# Designing a minibinder against an Acinetobacter LprI-like protein

This site poses a problem of mixed chemistry. Phenylalanine, valine and alanine side chains form a nonpolar patch, bordered by acids, lysines and asparagines. A binder has to cover the patch while compensating the surrounding polar groups for the water they lose.

The target is an Acinetobacter protein containing a lysozyme inhibitor LprI-like N-terminal domain, and the sequence shown may be only one domain of it. Every structure and binding outcome here is computed, not measured.

Target: MKKLLLLLCCTFSLGAYADVDCELKSKTPSDVATCFQKQSLNEVTQKYNQLLSKTKKEMPSDKFAATSLVNSQKSWLKYRDSYCETYSTYHQEINNHANCIVDLNNKRALQLQNDIDSF

Starting 68-residue binder: GETESALRLRVHSAVLAAVERQGDVPLGDAELARVRERVAAELREGKSRLSFDEIIERVIDEVEAEAA

Co-folded model of the target and the binder:
Amino acid sequence: MKKLLLLLCCTFSLGAYADVDCELKSKTPSDVATCFQKQSLNEVTQKYNQLLSKTKKEMPSDKFAATSLVNSQKSWLKYRDSYCETYSTYHQEINNHANCIVDLNNKRALQLQNDIDSF
Amino acid sequence: GETESALRLRVHSAVLAAVERQGDVPLGDAELARVRERVAAELREGKSRLSFDEIIERVIDEVEAEAA
Repeated sequence: MKKLLLLLCCTFSLGAYADVDCELKSKTPSDVATCFQKQSLNEVTQKYNQLLSKTKKEMPSDKFAATSLVNSQKSWLKYRDSYCETYSTYHQEINNHANCIVDLNNKRALQLQNDIDSF
Repeated sequence: GETESALRLRVHSAVLAAVERQGDVPLGDAELARVRERVAAELREGKSRLSFDEIIERVIDEVEAEAA
């Protein structure tokens, strides 16, 4: 009775599928870096918009809550870009800048998801 | 720790570079995907004494031998 487990093994996280799609479509190091950067930024943006919407819905009378989130996201984007420029000076691996961006985007998306779940 | 997508990007980038340097790797997309999965798995475990480049070269050789 192990046949049904194959159907359950096909369920998985969205992130894992998105990574496979980039790997299938990308034939050059530049193309793979572009694909992964775009995906990770889309995920951050989606989580940020979701948290902002939830904040406004759950805390409509607290103008600071939404405004502080907007400002924190602007500051985080500046930090990400600045740090990854610095990271690129220390690292010589192929796609080192893109790797830095993708890693920070993924960590930020997790942070934003944790905040969404805290309501 | 490095996130999963960053790990996969790093592995994919390095495998593409290794294949280009060798110029003559007789592996198709399925075999190269197997190379990437094995390299990533070994890095996640963190038990290897080999460098990143050495792991990639060994895994390419292993997958080539299996495909022969």

The binder lays its first helix across the site. Its Leu9 sits among target Val32, Phe36, Ala98, Asn99 and Val102, while its Arg8 and Arg36 form salt bridges with target Glu23. Each candidate edits the running best, initially this design, and is compared with it. All edits refer to binder residues.

## Arg34Ala

Arg34Ala ranks lower and is dropped. Neither side chain holds a steady target contact from this position in the second helix, and binder His12 even gains a hydrogen bond to the backbone of target Ser26. The contacts do not explain the decline.

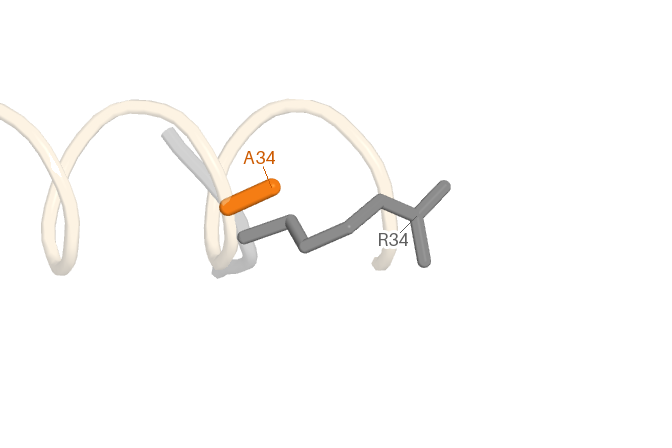
Arg34Ala, with no target residue near enough to draw; close-ups show old side chains in gray, new ones in orange and target residues in blue. Dashes in these pictures mark polar contacts in a single prediction; the text counts only contacts that most of the models share.

## Gly1Gln + Arg34Ala

With Gly1Gln + Arg34Ala, computed binding goes down sharply. The binder shifts, and its first residue, whose backbone was hydrogen-bonded to target Lys107, now only grazes it. New contacts with target Asn106 and Ile94 evidently do not compensate.

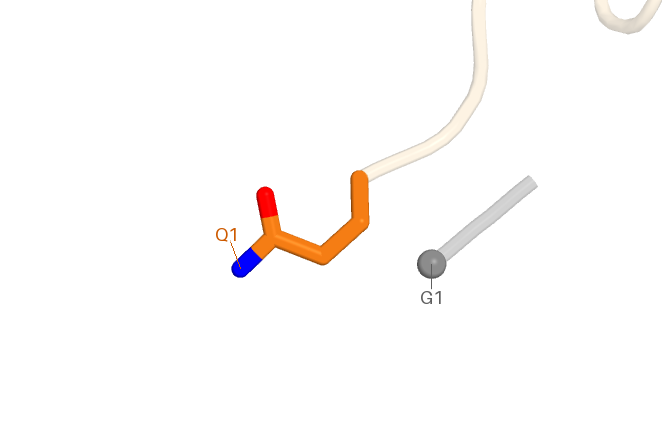
Gly1Gln, with no target residue in drawing range.

## Glu2Met + Ser13Ala

Glu2Met + Ser13Ala is far inferior by the score. The model cannot place the binder reliably. Glu2 only brushed the target, but Ser13 hydrogen-bonded to target Asn95, which alanine's side chain cannot do. That is a plausible cause, though the pair does not isolate it.

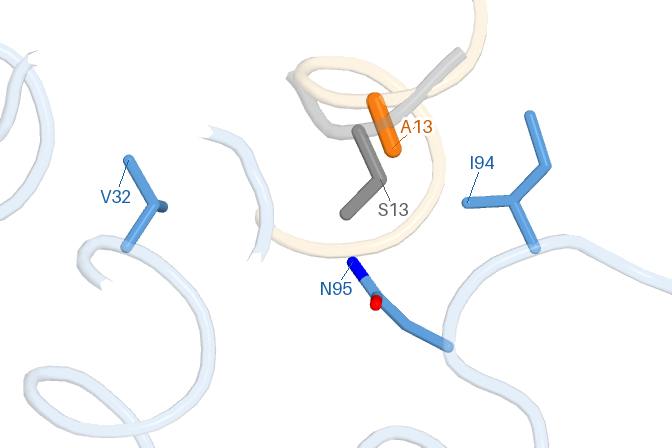
Ser13Ala beside target Val32, Ile94 and Asn95.

## Arg8Gln

Arg8Gln is predicted to destabilize the complex severely. No dependable pose remains. Arginine lay against target Asp19 and Phe36 and paired with Glu23. Glutamine is shorter and neutral, so this acidic edge probably needs arginine's reach, its charge or both.

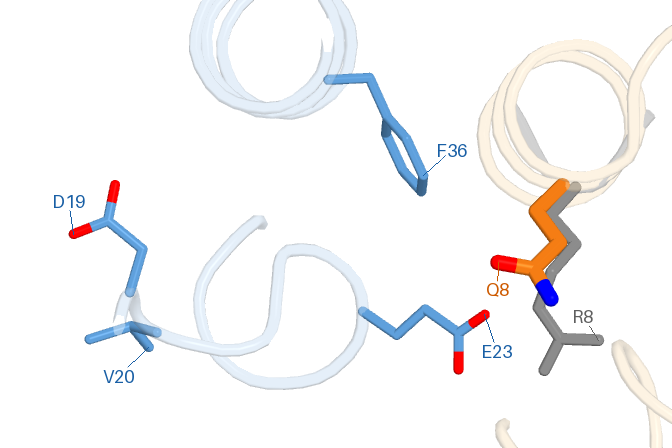
Arg8Gln with target Asp19, Val20, Glu23 and Phe36.

## Glu2Arg + Leu16Met

Glu2Arg + Leu16Met ranks much lower. The binding geometry becomes uncertain. One edit reverses a charge in the N-terminal loop, and the other replaces the branched leucine resting on target Thr28 and Pro29 with a more flexible chain. Either could be responsible.

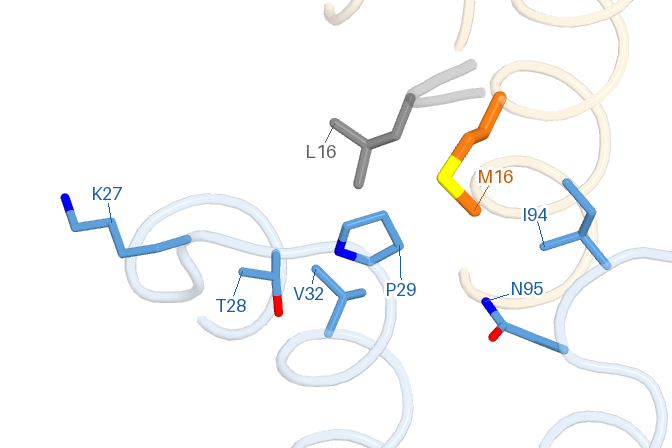
Leu16Met near target Lys27, Thr28, Pro29 and Val32.

## Pro26Glu

The predicted effect of Pro26Glu is negative. This loop position has no lasting target contact before or after. Proline restricts the backbone, so it may help organize the connection between the first two helices.

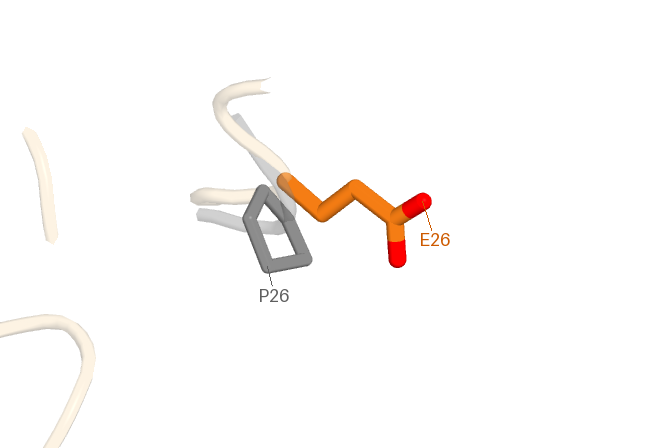
Pro26Glu, with no target residue close enough to show.

## Gly1Gln

Gly1Gln alone leaves the ranking about level and is not adopted. The hydrogen bond to target Lys107 survives, which makes sense for a bond made through the backbone. Binder Glu2 gains a hydrogen bond to target Asn99 and binder Ala17 meets target Ile94, without evident benefit.

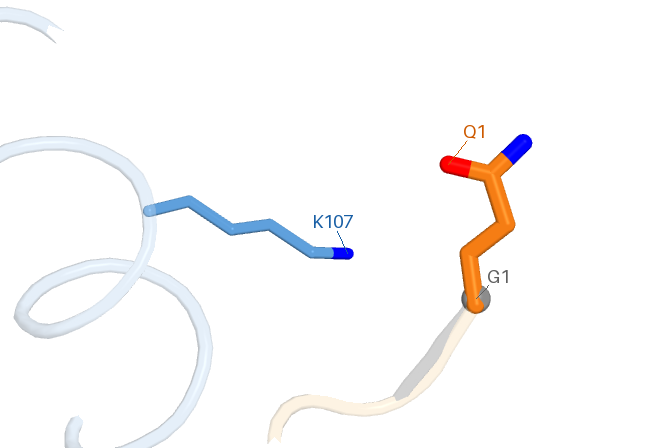
Gly1Gln next to target Lys107.

## Ala6Leu + Leu9Met

Computed binding goes down with Ala6Leu + Leu9Met. Leu6 extends beyond target Asp103 to Asn99 and Val102, while Met9 trades target Val32 for Ala33. Meanwhile, binder Gly1 and Thr3 lose their hydrogen bonds to target Lys107 and Asp103, respectively. The added bulk may push the N-terminus out of position.

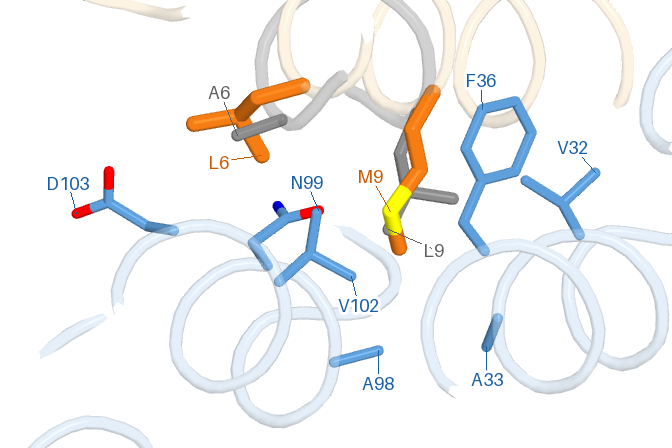
Ala6Leu + Leu9Met among target Val32, Phe36, Asn99, Val102 and Asp103.

## Glu2Gln + Glu4Asn

Glu2Gln + Glu4Asn is markedly inferior by the score. Both glutamates were marginal at the interface, yet the binder moves when they are neutralized. Its Ser5 and Ala6 gain backbone hydrogen bonds to target Asn106, while its N-terminal bonds to target Asp103 and Lys107 disappear. The acids may help set the local conformation.

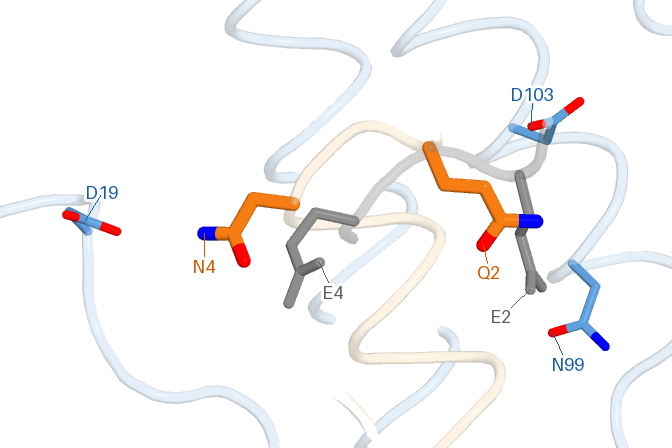
Glu2Gln + Glu4Asn with target Asp19, Asn99 and Asp103.

## Val15Ile

Val15Ile ranks higher and becomes the running best. Neither residue steadily touches the target, but other parts of the first helix adjust. Binder Arg8 adds a salt bridge to target Asp19, and binder His12 hydrogen-bonds to the backbone of target Glu23 and Ser26, although binder Ser5 leaves target Phe36. Isoleucine is slightly larger and suits helices better than valine, so it may improve how this helix sits.

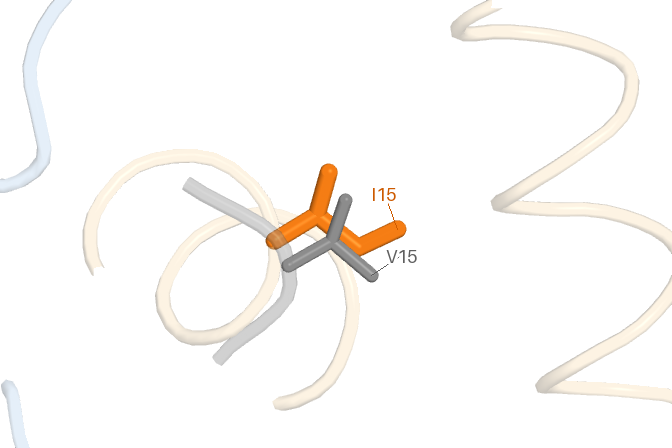
Val15Ile, with no target residue within drawing distance.

## Ala6Glu + Ser13Gln

Ala6Glu + Ser13Gln, added to the Ile15 design, has a strongly negative predicted effect. No trustworthy pose emerges. Ala6 rested against target Asp103, with its backbone bonded to Asn99, so glutamate would put acid beside acid. Glutamine may also be too long to reproduce Ser13's bond to target Asn95.

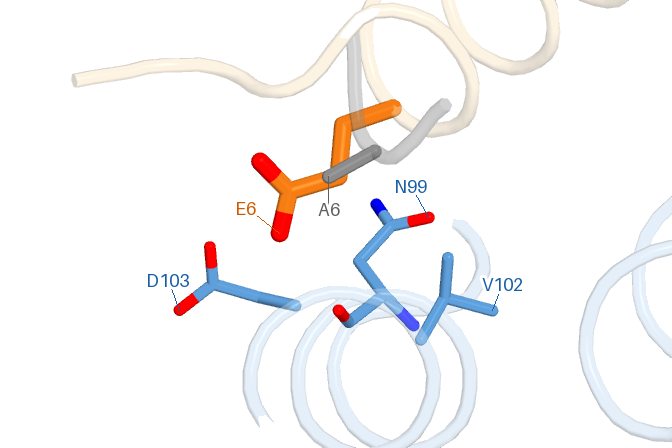
Ala6Glu beside target Asn99, Val102 and Asp103.

## Ala65Glu

Ala65Glu is essentially tied by the score and is left out. This third-helix position stays clear of the target and appears to tolerate the charge.

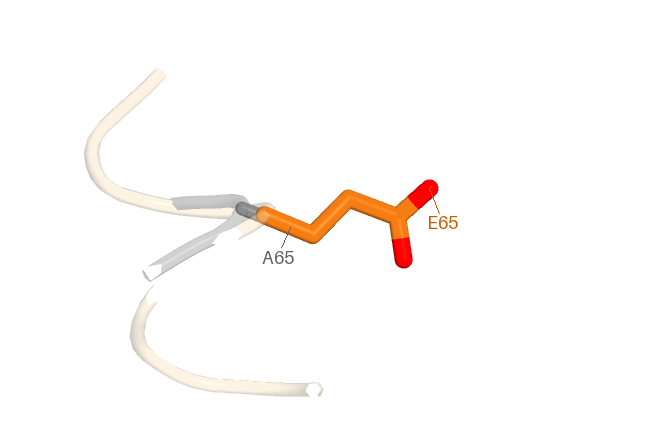
Ala65Glu, with no target residue nearby to draw.

## His12Arg + Ala17Gln

His12Arg + Ala17Gln sends computed binding far down. The binder's placement is no longer reliable. His12 fitted against target Glu23 and Val32 while bonding to the target backbone, a geometry that arginine may not match. Gln17 also adds bulk where alanine skimmed target Pro29 and Ile94, so the cause is unresolved.

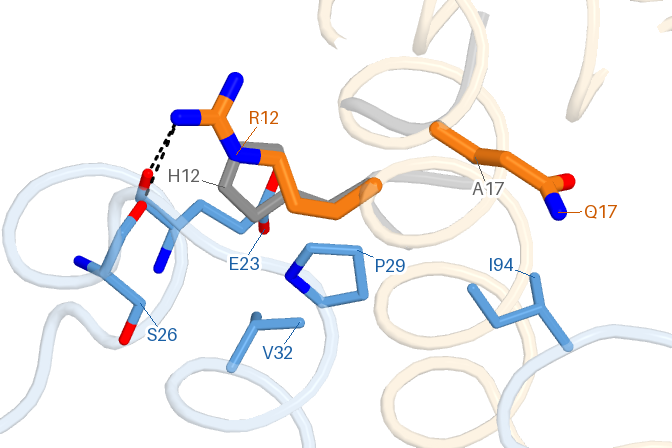
His12Arg + Ala17Gln with target Glu23, Ser26, Pro29, Val32 and Ile94.

## Ala6Asn + Arg8Met

Ala6Asn + Arg8Met ranks far below the running best. The prediction settles on no convincing arrangement. Methionine could cover target Phe36 but cannot form salt bridges with Asp19 and Glu23, consistent with the Arg8Gln result. Asparagine, larger than alanine and less favorable in a helix, may add its own cost.

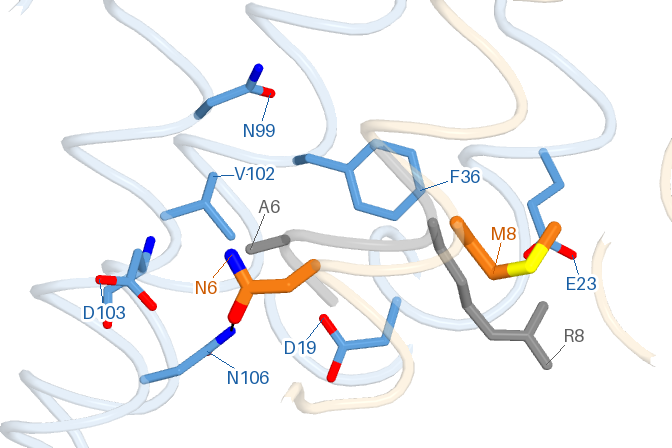
Ala6Asn + Arg8Met near target Asp19, Glu23, Phe36, Asn99 and Asp103.

## Arg34Ala with Ile15 present

Here Arg34Ala is predicted to destabilize the complex substantially. Position 34 again stays off the target, but binder Ser5 and Arg8 both lose their hold on target Asp19. Two unfavorable results suggest that Arg34 supports the binder's structure or charge balance indirectly.

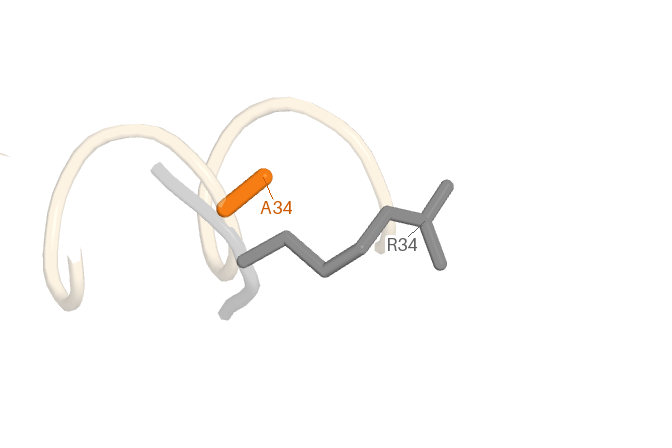
Arg34Ala, again with no target residue in range.

## Pro26Glu with Ile15 present

On this background, Pro26Glu is greatly inferior by the score. Although the proline had no steady target contact, replacing it leaves the pose uncertain. This again fits a role in shaping the loop.

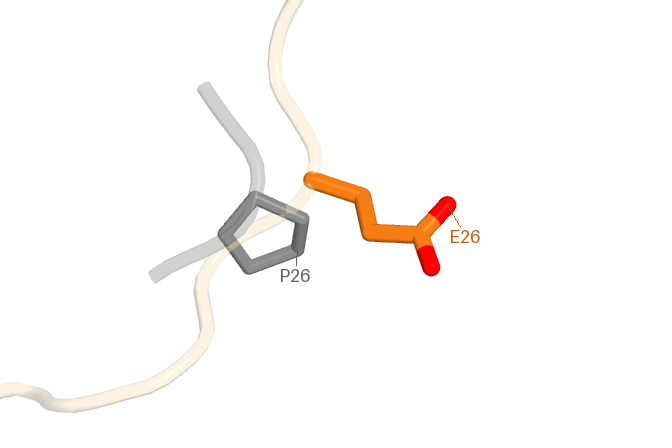
Pro26Glu, with the variant laid onto the earlier design's pose and no target residue close enough to draw.

## Arg36Asn

Computed binding goes down steeply with Arg36Asn. Arginine reached from the second helix to lie against target Glu23 and form a salt bridge, whereas the short, neutral asparagine hardly reaches it. Binder Ser5 and His12 also lose hydrogen bonds to target Asp19 and Ser26, respectively. Glu23 seems to favor this additional positive partner, even with Arg8 present.

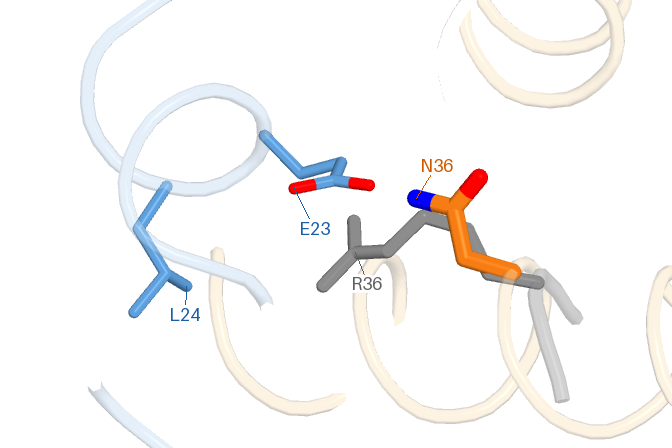
Arg36Asn beside target Glu23 and Leu24.

## His12Trp + Ser13Met

The predicted effect of His12Trp + Ser13Met is heavily negative. The model finds no secure placement. Tryptophan may crowd histidine's space by target Glu23 and Val32, and methionine lacks the hydroxyl that served target Asn95. Their separate effects are unknown.

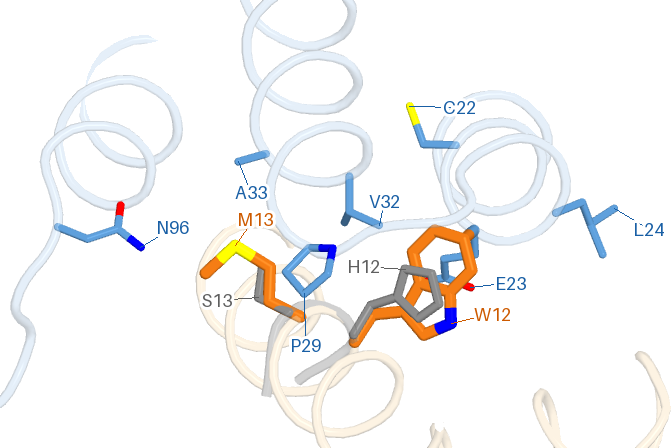
His12Trp + Ser13Met among target Glu23, Leu24, Pro29, Val32 and Asn96.

## Gly1Gln + Gln22Arg

Gly1Gln + Gln22Arg is predicted to stabilize the complex and becomes the running best. Gln1 keeps the backbone bond to target Lys107, and position 22, in the first helix, has no steady target contact with either residue. Gly1Gln was neutral earlier, which hints at Arg22, but that test lacked Ile15. The contacts leave the gain unexplained.

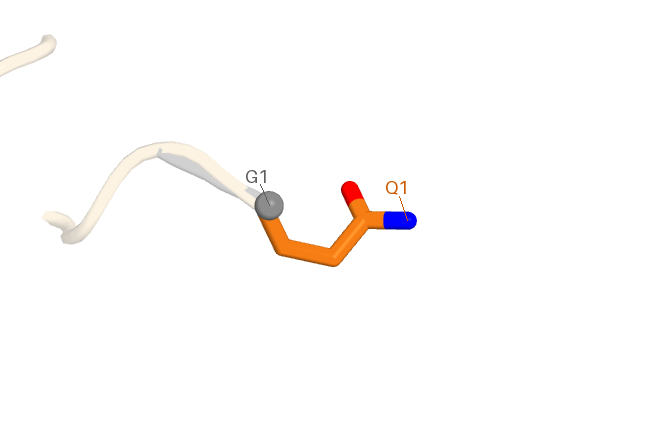
Gly1Gln, with no target residue near enough to appear.

## What the predictions favor

The best design overall carries Gly1Gln + Val15Ile + Gln22Arg. It ranks far above the start, and its predicted interface is confident.

Final binder: QETESALRLRVHSAILAAVERRGDVPLGDAELARVRERVAAELREGKSRLSFDEIIERVIDEVEAEAA

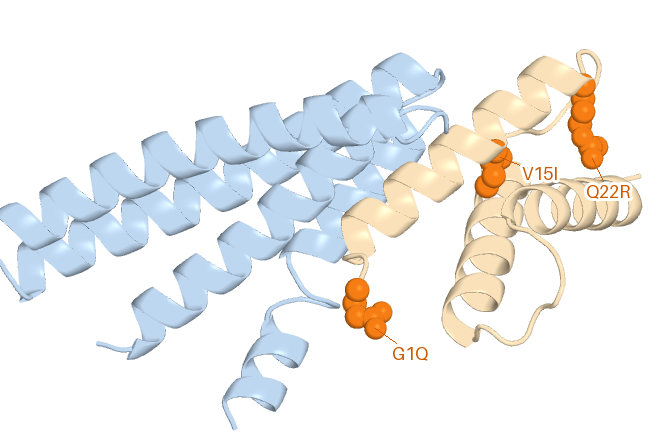
The final complex, with the target pale blue, the binder pale orange and side chains that differ from the start as orange spheres.

The clearest preference is for long, positive side chains at binder positions 8 and 36. Arg8 pairs with target Asp19 and Glu23, Arg36 reinforces the pairing with Glu23, and a single neutral replacement at either is strongly disfavored.

Along the first helix, the predictions favor a small Ala6 against target Asp103, Leu9 on the patch around target Phe36 and Val102, His12 bonding to the target backbone, Ser13 at target Asn95, and Leu16 over target Thr28 and Pro29. These positions were edited only in pairs, so the individual preferences are tentative. At the edges, the modelled interface retains the binder's N-terminal hydrogen bonds to target Asp103, Asn106 and Lys107, and the salt bridge from binder Asp29 to target Lys27.

Away from direct contact, the predictions favor Ile15, Pro26 and Arg34. They argue against removing the arginines that face the target's acids, adding bulk to the closely fitted helix face, or assuming that a residue is free to change because it does not touch the target.